# Shaping a nanobody against a Deinococcus enzyme

How does a binder cover a greasy patch ringed by charges? The site on this target, a putative gamma-glutamylcyclotransferase from Deinococcus, sets nonpolar helix side chains among arginines and acidic loops. Covering the former sheds water favorably, while covering the latter is costly unless the binder supplies polar partners.

Target sequence: MTVPVAVPGIGPLTTVFVYGTLMPGERNAGVAARGGTFTAQPATLRGHRLLHLTPEAYPAVIPGIAQDFVLGHALTYTPADWHAALPFLDALEGTEETPPLYTREQVELDVEGGQLLPAWVYLYARADRLEQPGADAIASGDWREAPDRMRPRPSDR

Starting nanobody, numbered sequentially rather than by an antibody scheme: EVQLVESGGGLVQPGGSLRLSCAASGSISSINIMAWYRQAPGKGRELVAGIIRGRSPIYADSVKGRFTISRDNAKNTLYLQMNSLRPEDTAVYYCAFFSREEPGDDVEEYWGQGTLVTVSS

Predicted starting complex, target first:
Amino acid sequence: MTVPVAVPGIGPLTTVFVYGTLMPGERNAGVAARGGTFTAQPATLRGHRLLHLTPEAYPAVIPGIAQDFVLGHALTYTPADWHAALPFLDALEGTEETPPLYTREQVELDVEGGQLLPAWVYLYARADRLEQPGADAIASGDWREAPDRMRPRPSDR
Amino acid sequence: EVQLVESGGGLVQPGGSLRLSCAASGSISSINIMAWYRQAPGKGRELVAGIIRGRSPIYADSVKGRFTISRDNAKNTLYLQMNSLRPEDTAVYYCAFFSREEPGDDVEEYWGQGTLVTVSS
């Protein structure tokens, strides 16, 4: 009797969970489309905690306890577009900075119909920043409720 | 503010070559992504190639091996060398820059007016 070898983990995921400025209706929503074509659906990321960063005016999502959750959208790119979309999103999320702003991780989302949908998510990577003032929990899990989430456009400064 | 002006489009036979240029003016010190897009008649605008800070260039599958994106930092100019052109490459080509001043800022998009490439025998 043999025990199966563990299968390597990354399947062909073309879905990313967005919970901040890239959400439909938010200030960077158009930028997600610049990497490729996708469909969007509401989704919930459980076991994770949503924070709002002041004065940065953007969210931080980190692992939390079982009761924590984050509301957002699953953006599912076409397979043809995904290979270009991924590095595009990674660049905009600062994953290659030193230290990284966000890291990309694999999670499971709750979507309508009770299904679990595997997806990528960008989790906030600067733990020392979260120990400083201006990192405040958003208990509803909905970043659209964050105070001061809008920033002046550069042309308005 | 960044302004982008494309040039180098024209009429070319199948199998031919063109080099597109995108001259950038204004402050571009915070540019994260520089890209070429194209839009064929009756179709949506699609990504052709991109230069991403800190990564190898990216290409659409349909142009990989035939097109080369490059940048001349001294001249603030983005290029697209297009070889082995095909009729399906016929489109208006747009230069686009994407920037943010700090990690997590709003992403600003800058677009040129486009340059027409026609590939026909």
């Amino acid at each position: 009797m043999t025990v199966p070898v563990a299968v390597p983990g990354i399947g062909p995921l073309t879905t990313v969970f967005v919970y901040g400025t890239l959400m439909p209706g938010e200030r960077n929503a158009g930028v997600a489309a610049r990497g490729g074509t996708f469909t969007a659906q509401p989704a919930t990321l459980r076991g994770h905690r949503l924070l709002h960063l002041t004065p940065e005016a953007y969210p931080a999502v980190i692992p939390g306890i079982a009761q924590d959750f984050v509301l957002g959208h699953a953006l599912t790119y076409t397979p043809a577009d995904w290979h270009a979309a991924l590095p595009f999103l990674d660049a905009l999320e600062g994953t290659e900075e030193t230290p990284p702003l966000y890291t990309r991780e694999q999670v499971e989302l709750d979507v309508e119909g009770g299904q679990l949908l595997p997806a990528w998510v960008y989790l906030y990577a600067r733990a020392d920043r979260l120990e400083q003032p201006g990192a405040d929990a958003i208990a509803s899990g909905d970043w659209r409720e964050a105070p001061d989430r809008m920033r002046p456009r550069p042309s308005d400064r | 503010e960044v302004q982008l002006v494309e040039s180098g489009g024209g009429l070319v036979q199948p199998g031919g070559s063109l080099r597109l240029s995108c001259a950038a003016s204004g402050s571009i010190s915070s540019i994260n992504i520089m890209a070429w897009y194209r839009q064929a008649p009756g179709k949506g605008r699609e990504l052709v190639a991109g230069i991403i800070r800190g990564r190898s260039p990216i290409y659409a599958d349909s142009v990989k091996g035939r097109f080369t994106i490059s940048r001349d930092n001294a001249k603030n100019t983005l290029y697209l060398q297009m070889n082995s052109l095909r009729p399906e490459d016929t489109a208006v080509y747009y230069c686009a820059f994407f920037s943010r001043e700090e990690p997590g800022d709003d992403v600003e998009e800058y677009w040129g007016q486009g340059t027409l490439v026609t590939v026909s025998s």

All structures and binding effects here are predictions from modelled interfaces, not measurements. Each step mutates the parent sequence, meaning the best design so far, and is compared with it.

## CDR2 and the charged rim

Problem 1. Does R55K, in CDR2, make the predicted association less stable?

Solution. No, predicted stability is about the same, and the parent stays. Binder R55 rests against target P87 and E96 and forms salt bridges with D90 and E96. Lysine keeps only the E96 contacts, which suggests that arginine's double pairing is dispensable.

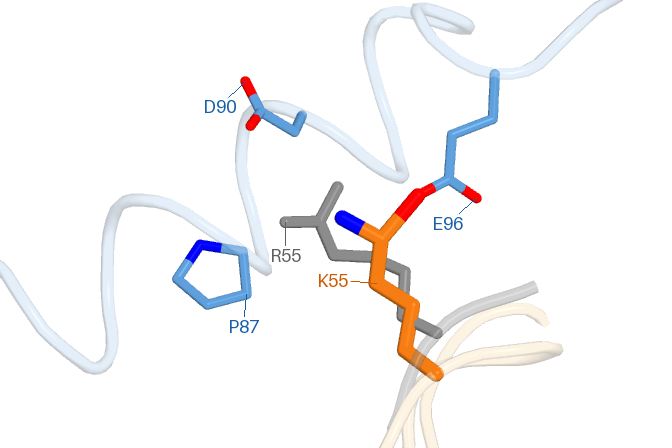
R55K beside target P87, D90 and E96, with the old side chain gray, the new one orange and target residues blue. Each close-up shows one of several predicted models, with close polar atoms joined by dashes; the text follows the consensus of the predictions, so the two can differ.

Problem 2. Is R55I+D106Q+E108I a predicted improvement or a regression for binding?

Solution. Neither; it performs on par and is not kept. Isoleucine at 55 gives up both salt bridges and only grazes target E96. In CDR3, Q106 still lies against target R27 without the charge pairing, and position 108 loses a faint contact with R153. Binder L47 and I58 gain contact with target F88, which may offset these losses.

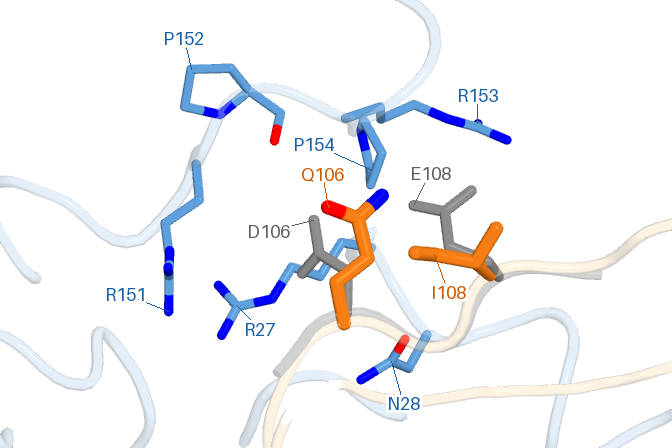
D106Q and E108I near target R27, N28 and R151 through P154.

## CDR1 and the CDR3 loop

Problem 3. Would you expect I33R+R100K+D105E to be a gain or a loss for binding?

Solution. Seemingly a large loss, so it is discarded. In the parent, I33 of CDR1 covers target F88, A91 and L92. Binder R100 touches target L92, hydrogen bonds to its backbone and pairs with E97, while binder D105 pairs with target R151. The variant cannot be placed reliably, so its contacts are unknown. A charge on the nonpolar patch is a plausible cause, but I33R is not tested alone.

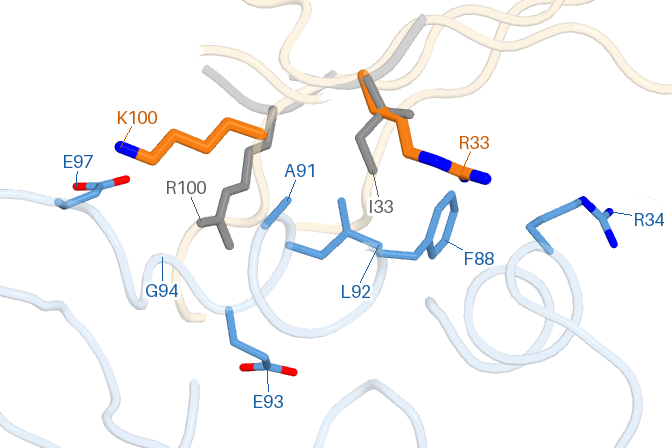
I33R and R100K laid onto the earlier pose, near target F88, A91, L92 and E97.

Problem 4. If the binder carried G104S, would its predicted binding get stronger?

Solution. Yes, it is predicted to strengthen, and this becomes the parent. Glycine skims target R27, Y58 and L101, and serine just as lightly meets R27, E56, Y58 and R151. The clearer change is next door: binder D105 gains a hydrogen bond to target T21 and a salt bridge with R27, although binder P103 leaves target L101. Serine is less flexible than glycine and may help settle the loop.

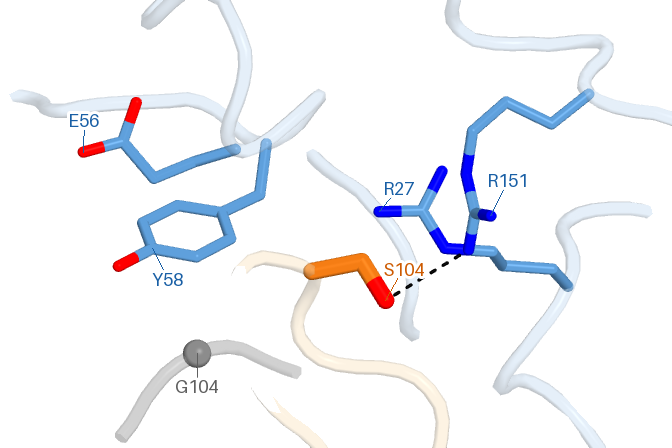
G104S near target R27, E56, Y58 and R151, with the old binder laid onto the new pose.

Problem 5. Up, down or flat: predicted binding after E102Q?

Solution. Flat, so E102 stays. Neither the acid nor its neutral amide makes a lasting target contact from this CDR3 position. A backbone hydrogen bond from binder Y59 to target H83 disappears at no evident cost.

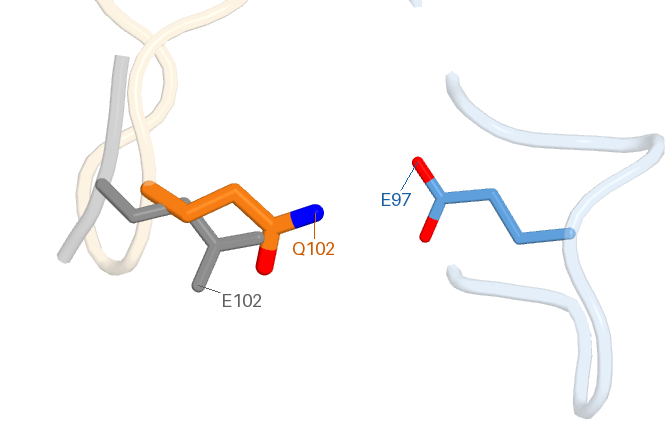
E102Q with target E97.

Problem 6. Does E101L make the modelled association less stable?

Solution. Yes, it is predicted to be far less stable, and the parent stands. Neither glutamate nor leucine holds a contact with the target here, so the contacts do not explain the drop.

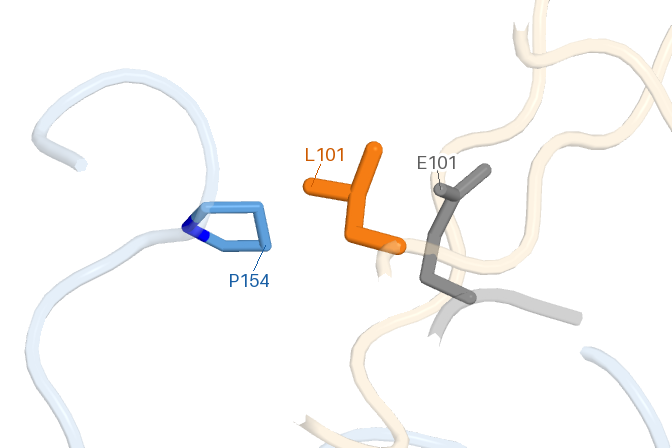
E101L with target P154.

Problem 7. For predicted binding, is D105G an improvement or a regression?

Solution. Neither; it matches the parent, which is retained. Aspartate hydrogen bonds to target T21 and N28, lies against Y58 and pairs with R27. Glycine keeps just a backbone hydrogen bond to N28, while the backbone of binder S104 picks up target R27. The aspartate's bonds may do little more than repay the cost of taking it out of water.

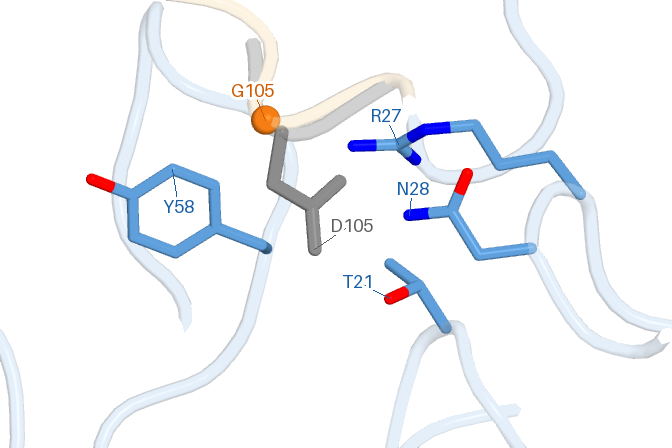
D105G among target T21, R27, N28 and Y58.

## The helical face

Problem 8. Is I33L likely to be a gain or a loss for binding?

Solution. Seemingly a loss, and isoleucine stays. Leucine keeps target F88 but trades A91 and L92 for P87. Other contacts rearrange, and binder framework residue Y37 loses its hydrogen bond to the backbone of target R34. The two side chains are isomers, so the shape of the branch probably matters.

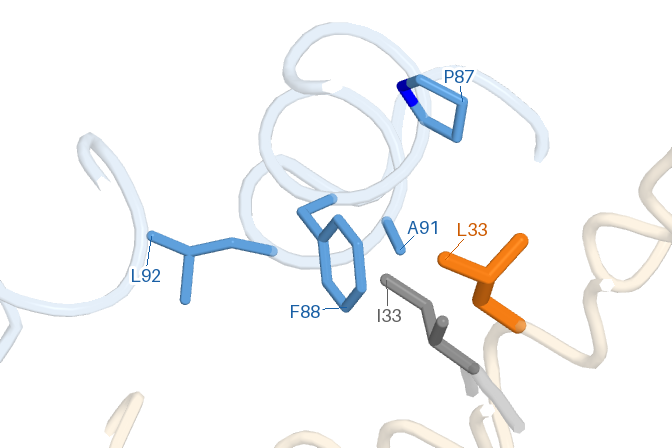
I33L against target P87, F88, A91 and L92.

Problem 9. With E109I in CDR3, would the binder be expected to hold more strongly?

Solution. No, predicted binding weakens sharply, and the mutation is dropped. Glutamate lies along target R34 and forms a salt bridge with it, whereas isoleucine only brushes V31 and R34. Hydrogen bonds from binder Y59 and D105 also go. This arginine appears to need a partner much more than the charges around binder position 55 do.

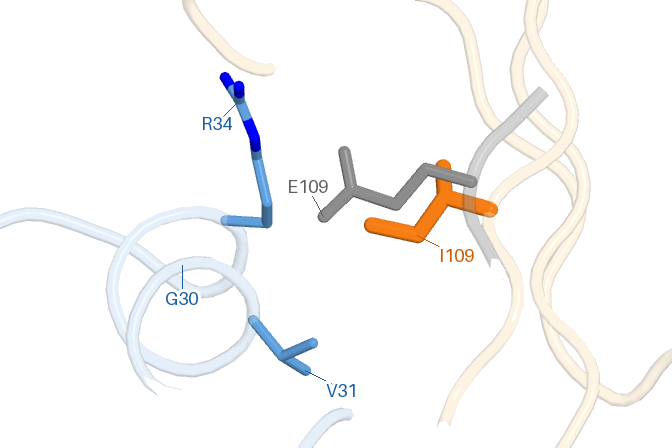
E109I beside target G30, V31 and R34.

Problem 10. Does predicted binding go up, go down or stay flat after S56I+F98D+S104K?

Solution. Down, so the parent remains. Position 56 in CDR2 stays clear of the target. Binder F98 covers target R34 and F88, while aspartate offers only a salt bridge to R34. Binder K104 reaches target Y58, L92, E93 and Y102, pairing with E93. The pose shifts, other binder residues meet target F88, and binder I33 leaves target A91 and L92. New salt bridges may be poor compensation for the aromatic ring, though no single mutation can be blamed.

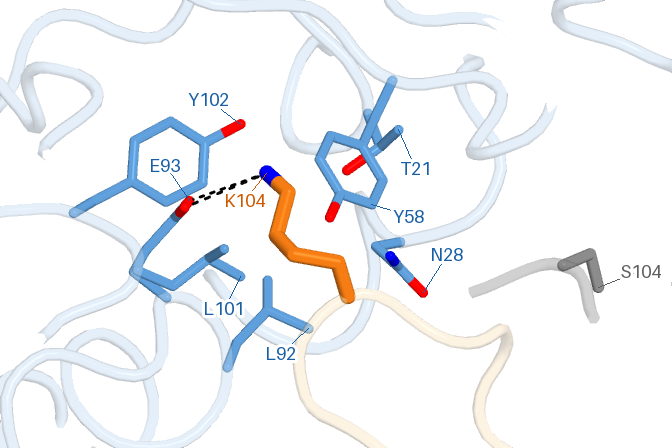
S104K near target Y58, L92, E93 and Y102, with the old binder laid onto the new pose.

## CDR3 between helix and loops

Problem 11. Does R100F+E101L+D105G make the predicted association less stable?

Solution. No, it is predicted to become far more stable, and all three mutations enter the parent. Position 100 exchanges its hydrogen bond to target L92 and salt bridge with E97 for a ring lying on V31, A91 and L92. Binder I33 gives up the last two of these. Binder L101 makes no lasting contact, and G105 bonds through its backbone to target R27 and N28.

Alone, E101L is strongly unfavorable and D105G is neutral, so burial of the phenylalanine is the likeliest explanation. R100F is never tried alone, however, and the mutations may depend on each other.

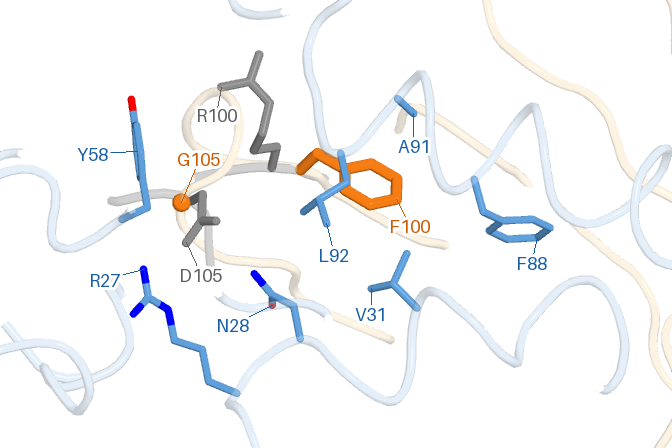
R100F and D105G among target R27, N28, V31, A91 and L92.

Problem 12. Does P103L count as an improvement or a regression in modelled binding?

Solution. A regression, and proline stays. Proline sits against target E97, whereas leucine only skirts E56 and Y58. Binder E102 gains a salt bridge with target R126 but also comes close to the like-charged E97. The lost contact and this repulsion could both contribute.

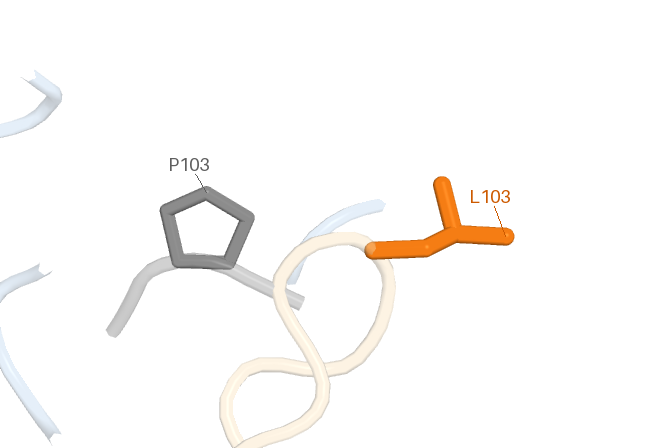
P103L with the old binder laid onto the new pose and no target residue near enough to draw.

Problem 13. Would you expect a gain or a loss in binding from F100I+S104K+V107A?

Solution. Seemingly a large loss, and none is kept. Binder I100 retains target A91 and L92 but misses V31, and A107 scarcely reaches the V31 that valine covers. Binder S104 by now touches target Y58 and Y102 and hydrogen bonds to L92 and E93; lysine keeps similar contacts and forms a salt bridge with E93. Uncovering target V31 is a plausible cause, though S104K may contribute too.

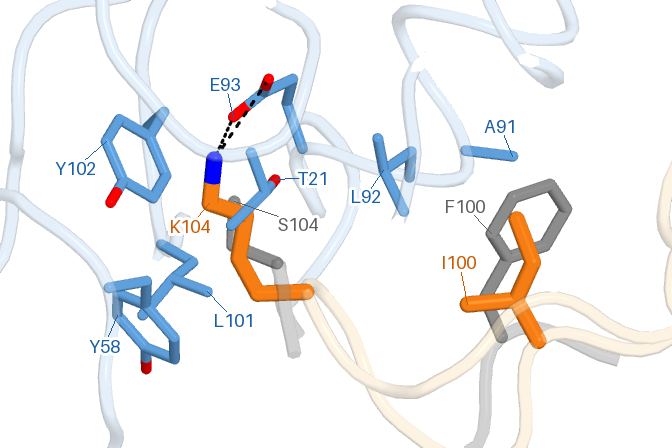
F100I and S104K near target Y58, A91, L92, E93 and Y102.

Problem 14. If the binder carried P103F, would its predicted binding get stronger?

Solution. No, it is predicted to stay about the same, so the parent is unchanged. Phenylalanine keeps proline's contact with target E97, adds R126, and makes backbone hydrogen bonds to target Y58 and E97. Proline's rigidity therefore seems inessential. Staying against E97 may be what separates both residues from leucine.

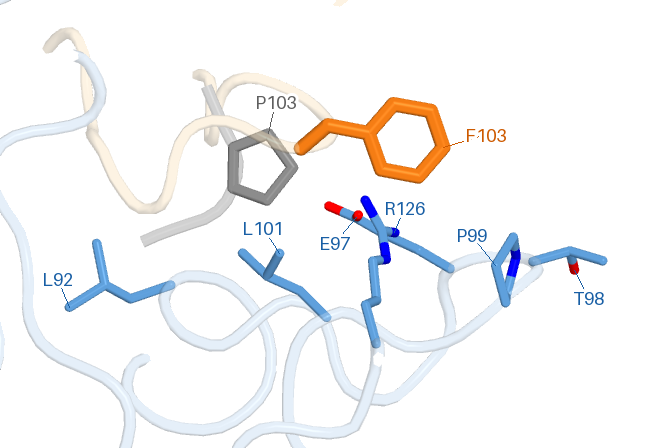
P103F near target E97, L101 and R126.

Problem 15. Up, down or flat: predicted binding after E102Q in the present parent?

Solution. Up, and the mutation is kept. Glutamate pairs with target R151, while glutamine hydrogen bonds to the backbone of target A91 and L92 and rests on G94 and E97. That apparently outweighs losing the bonds from binder G105 to target N28 and from binder D106 to target R27. An amide can donate hydrogen bonds and approach an acid without repulsion. The same mutation is neutral in step 5, so the intervening CDR3 changes probably bring these partners within reach.

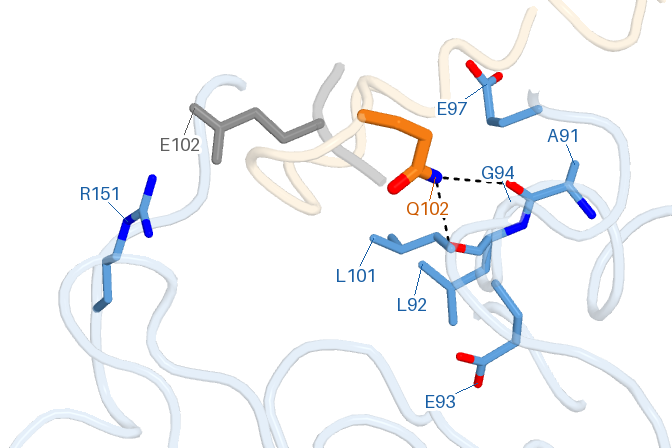
E102Q among target A91, L92, G94, E97 and R151.

## What this target wants

The best design carries R100F+E101L+E102Q+G104S+D105G. It is predicted to bind far better than the start, with a confidently modelled interface.

Final sequence: EVQLVESGGGLVQPGGSLRLSCAASGSISSINIMAWYRQAPGKGRELVAGIIRGRSPIYADSVKGRFTISRDNAKNTLYLQMNSLRPEDTAVYYCAFFSFLQPSGDVEEYWGQGTLVTVSS

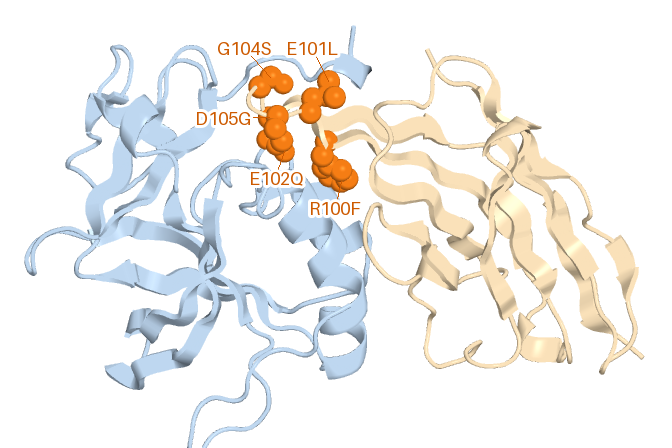
The final complex, with the target pale blue, the binder pale orange and side chains that differ from the start as orange spheres.

The predictions favor well-fitted nonpolar cover on the target's helices: binder I33 and F98 on target F88, binder F100 on target V31, A91 and L92, and binder I52 and I58 on target P87 and A84. They favor an acid at binder 109 for target R34, whose backbone also bonds to binder Y37. With F100, L101 and G105 in place, they prefer a neutral amide at binder 102 for the backbone of target A91 and L92. Serine beats glycine at binder 104, proline or phenylalanine serves at 103, and positions 55 and 105 are more forgiving.

They disfavor leucine at binder 33 or 103, isoleucine at 109, and E101L on its own. Combinations that put charge at 33 or 98, place lysine at 104, or shrink 100 and 107 also fare poorly. Extra salt bridges are no reliable route to stronger predicted binding, and a mutation is worth retesting once its neighbors change.